# Fitting a minibinder to a DinB-like helix

How do you grip a helix whose side chains are partly oily and partly polar? Tyrosine offers a broad ring tipped with a hydroxyl, and lysine a hydrocarbon stalk ending in a charge. A partner has to cover the carbon without stranding the polar groups. That was the problem posed by our target, a DinB-like domain-containing protein from Bacteroidota.

Target sequence: MDSEISSLLRSLQQSLAGTPWYGLPVYELLRKVPPAIAFKNPGHNGHSPAQLLFHMVNWAEFALKRVQRDQLQDLAWFESHDWDPIDPGTHDWEEGLRRLEAAHESLITTLNGMPDSFLDEQVDFRHYNFRFLLNGLIQHNIYHAAQIAYIAKFFSH

Starting minibinder, 82 residues: MREYVRKKIEEIVKENPEYDAEVLMSYFEKFLEQYKKLYKENHGEEVDEEELEKEAMEIFLSMLSAAVQNPSLWEEFKEDFS

A model of the two together, with the target as the first chain:
């Protein structure tokens, strides 16, 4: 019997680096962004590709900490660091990519072999279960990676 | 390509019946027009039209597929595409 956790992890992996039906996987979209334009902001209350990437990193690392049951970096920590100022002098696009990949690698490793009943457990500091959190992470990654690809096209020459 | 997008929208609506396929198709048509216009304004007139349309389709379908499953992303999607 194929477990729900195994199926969810395949969906996550497929969306990150596989062959999703809707288009290109997350990591391919992000790697196509020229670093020279990563910090350019489109205006109109929009975000730069870098702002969106570090927003994605923040919530991937939140998900990892919740799966690990870490109590030191709680929800308030991640909310306070969401949309931190992004500066090309102190932030690096490639490092953001590495952090995103590392968070997901650790998350997948941690979840591998867990019983499906884990997905029904409540996420610390939230009013929903891990099924909701992990599906939300998949959706969040897909949406913002595509958003980044759109914004990058705006600045490409 | 529009036929392919319509097919995918119909598949999404089948599993998410609160959404209207014709409304979503109209969002795509509007986005496609805006995407091509934006690109031409920033890069001049001559482009590989087929590649631009493929990129627009992939962006739209990626964002739509996520947004229909997530209420907060759906609100962003409506702001982006309506």
């Amino acid at each position: 019997m194929d477990s729900e956790i195994s199926s969810l992890l395949r969906s996550l992996q497929q969306s990150l680096a596989g062959t999703p039906w809707y288009g290109l996987p997350v990591y391919e979209l992000l790697r196509k962004v020229p670093p020279a334009i990563a910090f350019k902001n489109p205006g109109h209350n929009g975000h730069s590709p870098a702002q969106l990437l570090f927003h994605m990193v923040n919530w991937a690392e939140f998900a990892l900490k919740r799966v690990q049951r870490d109590q030191l970096q709680d929800l308030a920590w991640f909310e306070s660091h969401d949309w931190d100022p992004i500066d090309p002098g102190t932030h690096d696009w490639e490092e953001g990519l590495r952090r995103l990949e590392a968070a997901h690698e650790s998350l997948i490793t941690t979840l591998n072999g867990m019983p499906d009943s884990f997905l029904d457990e409540q996420v610390d500091f939230r009013h929903y279960n891990f099924r909701f959190l992990l599906n939300g992470l998949i959706q969040h990654n897909i949406y913002h990676a595509a958003q980044i690809a759109y914004i990058a096209k705006f600045f490409s020459h | 390509m529009r036929e392919y997008v319509r097919k995918k929208i119909e598949e999404i609506v089948k599993e998410n019946p609160e959404y209207d396929a014709e409304v979503l198709m109209s969002y795509f048509e509007k986005f496609l027009e805006q995407y091509k216009k934006l690109y031409k304004e920033n890069h001049g007139e001559e482009v590989d039209e087929e590649e631009l349309e493929k990129e627009a389709m992939e962006i739209f379908l990626s964002m739509l597929s996520a947004a229909v499953q997530n209420p907060s992303l759906w609100e962003e999607f409506k702001e982006d595409f309506s």

Every structure and binding change here came from computational prediction, with nothing measured at the bench. Each binder mutant was made from the best design so far, the baseline, and compared with it.

## Around the target's W21 and Y143

The first mutant, K to I at position 8 in helix 1, was a poorer predicted binder. Both side chains touched target W21, but binder L61 lost its contact with that ring, which may have been the cost.

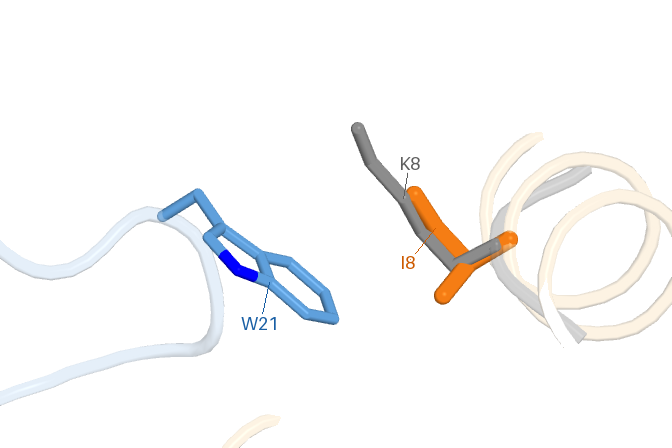
K to I at position 8, with the old side chain in gray, the new one in orange and target W21 in blue. Here and below, any dashes link polar atoms that lie close in one sampled model; the discussion ignores those that don't recur across predictions.

Swapping A to Y at position 67 in helix 3 was predicted to impair binding severely. Alanine had rested against target Y143, and with tyrosine the binder could not be placed reliably. There was probably no room for another ring.

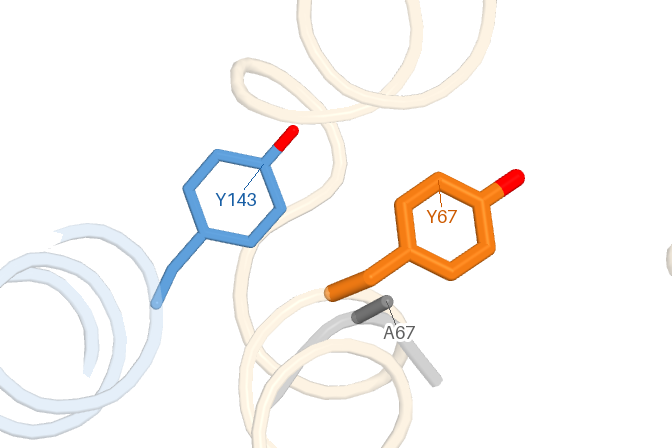
A to Y at position 67, beside target Y143.

With L to M at position 73 in helix 4, predicted affinity fell. Methionine kept target Y143 but traded target Q139 for H140, while binder A67 came away from Y143. Branched leucine may have fitted this corner better.

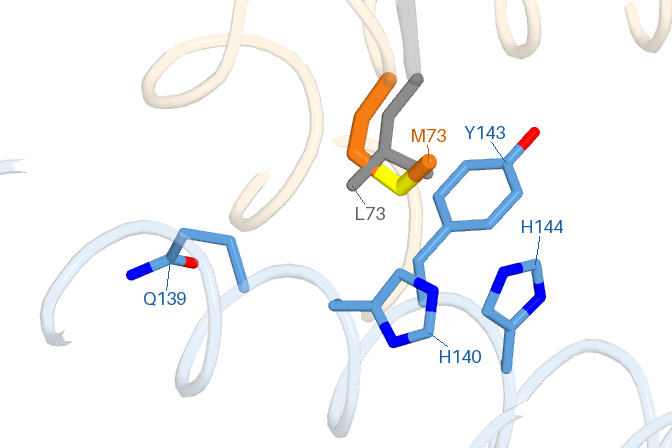
L to M at position 73, with target Q139, H140, Y143 and H144.

## Along the target helix to its tail

The next mutant paired H to N at position 43 in helix 2 with I to F at position 59 in helix 3, and it was a better predicted binder. Histidine had engaged target S156 and H157, whereas asparagine hydrogen-bonded to the backbone of target K153. Phenylalanine extended isoleucine's contact with target Y150 to A149 and K153, plausibly burying more carbon. Either swap could have been responsible, and both entered the baseline.

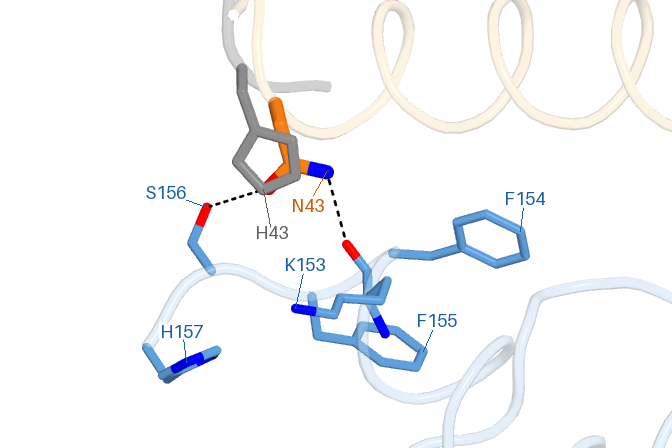
H to N at position 43, with target residues K153 through H157.

Combining Y to V at position 39 in helix 2 with L to E at position 73 was predicted to destabilize the complex greatly. The tyrosine had lain against target K153, and the leucine against target Q139 and Y143. No trustworthy arrangement emerged for the mutant, so lost packing and a buried charge were only possible explanations.

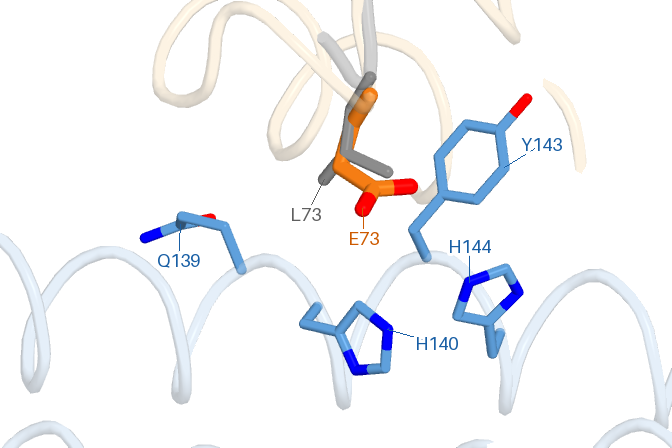
L to E at position 73, with target Q139, H140, Y143 and H144.

With S to M at position 62 in helix 3, predicted affinity rose. Serine had touched only target Y22, while methionine also reached target L29, I142 and A146. The flexible chain apparently filled a hydrophobic hollow, outweighing contacts lost elsewhere with target W21 and G23. This became the baseline.

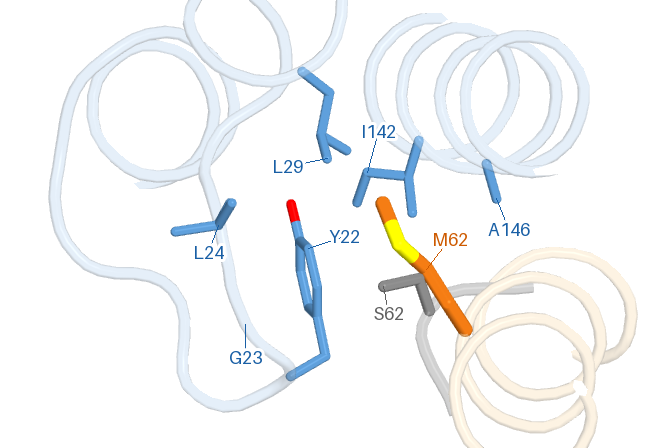
S to M at position 62, among target Y22, L29, I142 and A146.

Changing Y to M at position 35 in helix 2 gave a much poorer predicted binder. Both residues contacted target Y150 and F154, so the immediate partners did not explain it. Elsewhere, binder Y39 left target K153 and binder A67 left target Y143, suggesting a wider disturbance.

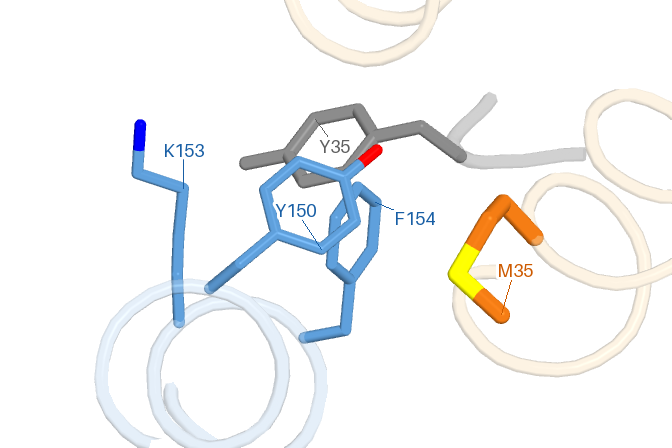
Y to M at position 35, with target Y150, K153 and F154.

Together, Y to L at position 35 and M to Y at position 62 were predicted to impair binding sharply. Leucine retained target Y150 and F154, but tyrosine kept only target A146 of methionine's partners. A rigid ring may have fitted the hollow badly, although the swaps were not separated.

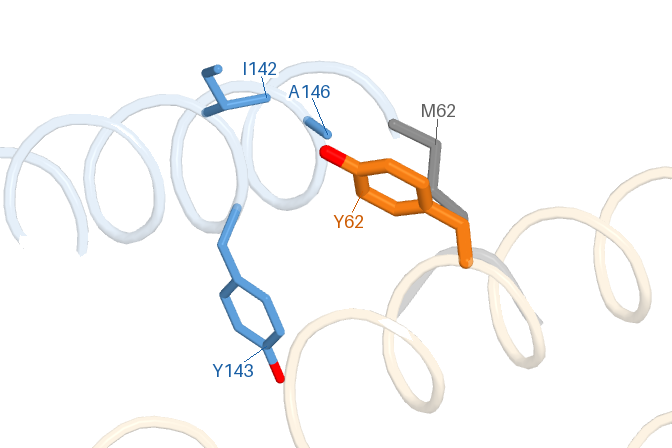
M to Y at position 62 near target I142, Y143 and A146, with the old binder superimposed on the new pose.

## The flanks near target Q139 and K153

A mutant carrying A to Y at position 66 in helix 3 and N to L at position 70 in the following loop was a poorer predicted binder. Position 66 kept target Q139 and I142 but lost Y143. Leucine touched target F132 and G136, giving up asparagine's hydrogen bond to the G136 backbone. Either added bulk or lost polarity could have mattered.

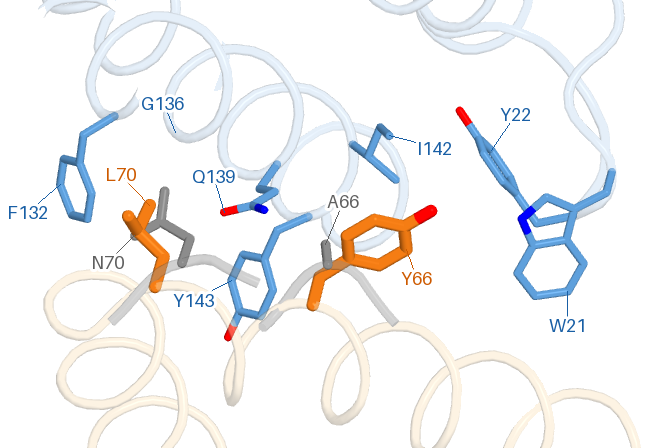
A to Y at position 66 and N to L at position 70, with target F132, G136, Q139, I142 and Y143.

After Y to N at position 39, predicted affinity fell steeply. Tyrosine had leaned on target K153, whereas asparagine only grazed K153, F154 and H157. It was probably too short and polar to cover the lysine's stalk.

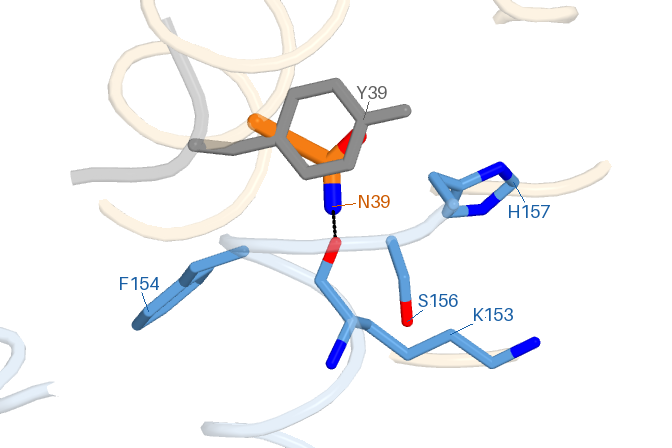
Y to N at position 39, with target K153, F154, S156 and H157.

The swap of F to V at position 77 in helix 4 was predicted to destabilize the complex. Valine still met target Y143, but presumably covered less of it than an aromatic ring had.

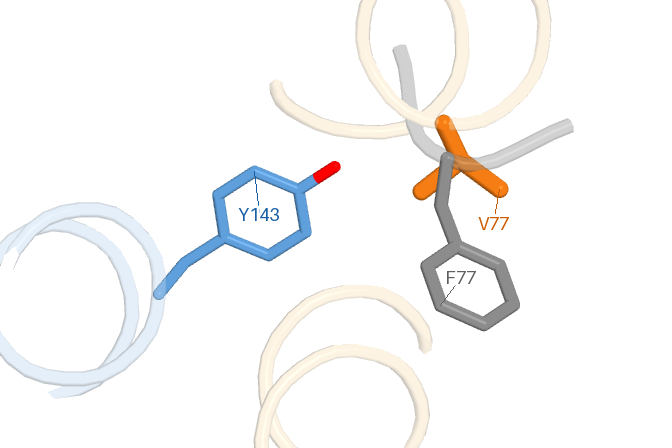
F to V at position 77, beside target Y143.

Back in the loop, N to G at position 70 made a far poorer predicted binder. The hydrogen bond to the target G136 backbone disappeared, and glycine scarcely reached target Q139. Binder M62 also lost target L29, so a looser loop may have unsettled the neighboring helix.

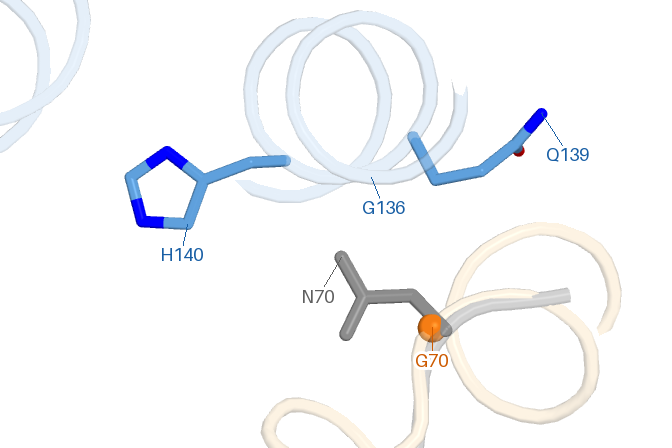
N to G at position 70, with target G136, Q139 and H140.

## Around the target's Y150

With Y to Q at position 35, predicted affinity dropped sharply. Glutamine kept target Y150 and F154 and even added a hydrogen bond to Y150. However, the binder shifted, its Y39 left target K153, and its N43 lost hydrogen bonds to target F154 and H157. The new bond apparently could not compensate.

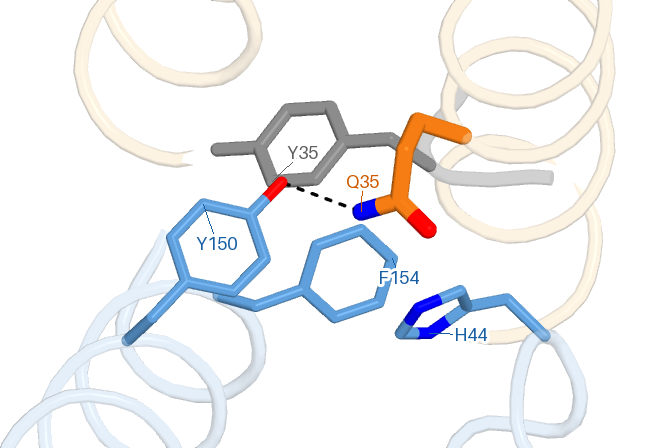
Y to Q at position 35 near target H44, Y150 and F154, with the old binder superimposed on the new pose.

Pairing F to A at position 31 in helix 2 with Y to M at position 35 was predicted to improve binding, and both joined the baseline. Position 31 still touched target Y150 and now hydrogen-bonded to it through the backbone. M35 added target K153 to Y150 and F154, while binder Q34 gained contacts with both rings, including a hydrogen bond to Y150.

Remember that the same methionine, alone on the same baseline, had been strongly disfavored. Shrinking position 31 may have let helix 2 settle around target Y150 in a way that suited methionine. The alanine was never tried by itself.

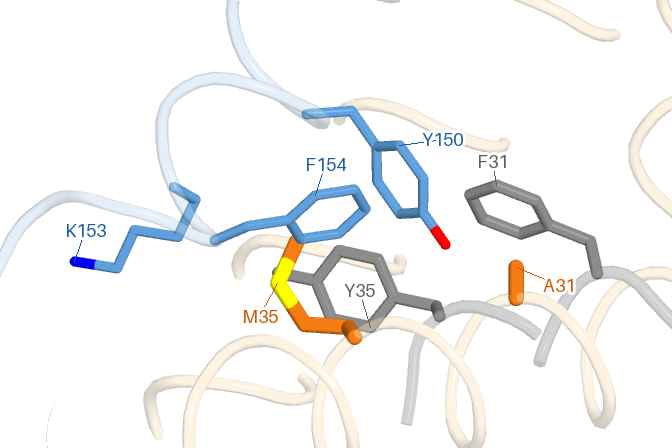
F to A at position 31 and Y to M at position 35, with target Y150, K153 and F154.

Swapping F to L at position 59 left predicted affinity about the same, and the baseline kept phenylalanine. Leucine held target A149 and Y150 and exchanged target L29 for A146, suggesting that this position did not require a ring.

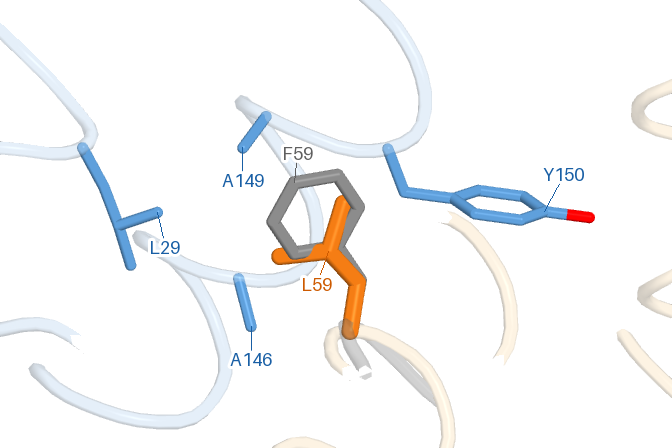
F to L at position 59, with target L29, A146, A149 and Y150.

The mutant with Y to R at position 39 and M to I at position 63 in helix 3 was a much poorer predicted binder. Arginine replaced tyrosine's packing against target K153 with hydrogen bonds to the backbone of target K153 and S156, and touched F154 and H157. Isoleucine kept target Y143, A146 and Q147 but lost Y150, as did binder Q34. Lost packing from either swap may have outweighed the new bonds.

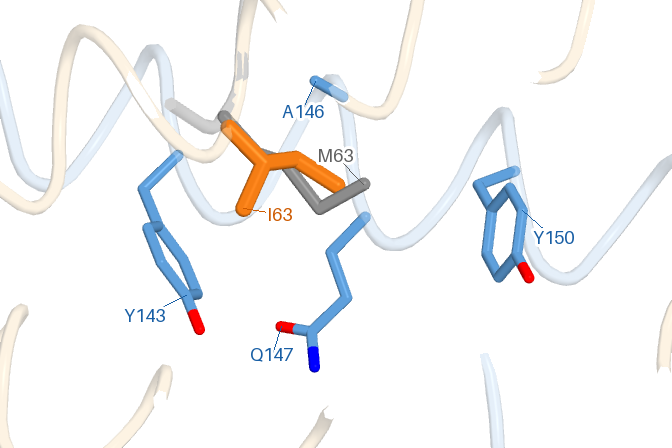
M to I at position 63, with target Y143, A146, Q147 and Y150.

## The whole interface

The best design carried F to A at position 31, Y to M at 35, H to N at 43, I to F at 59 and S to M at 62. It was a far better predicted binder than the start, with a confidently modelled interface.

Final sequence: MREYVRKKIEEIVKENPEYDAEVLMSYFEKALEQMKKLYKENNGEEVDEEELEKEAMEFFLMMLSAAVQNPSLWEEFKEDFS

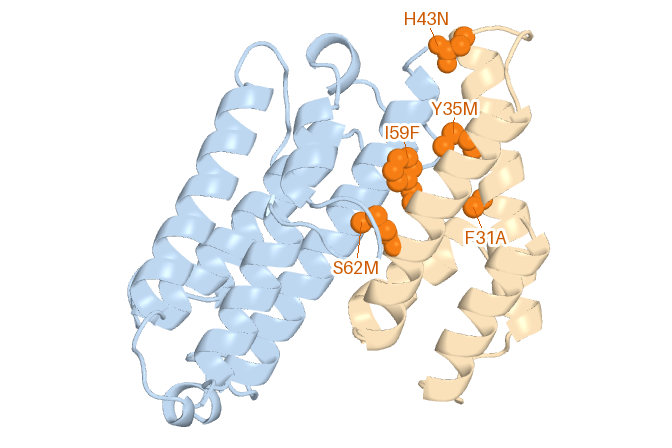
The final complex, with the target in pale blue, the binder in pale orange and side chains changed from the start as orange spheres.

So what did this target want? In the binder's center, the predictions favored hydrophobic side chains with reach: M62 toward target Y22, L29 and A146, with M63 and either F or L at 59 against target Y150. They also favored binder A31 and M35 as a pair beside that ring. Around target Y143, they preferred a small A67, a branched L73 and an aromatic F77 on the binder.

At the edges, the favored binder kept Y39 against target K153, a salt bridge from E55 to that lysine, and hydrogen-bonding asparagines at 43 and 70. The predictions argued against bulk at 67, glycine at 70, a short polar residue at 39, and replacing Y35 while F31 remained.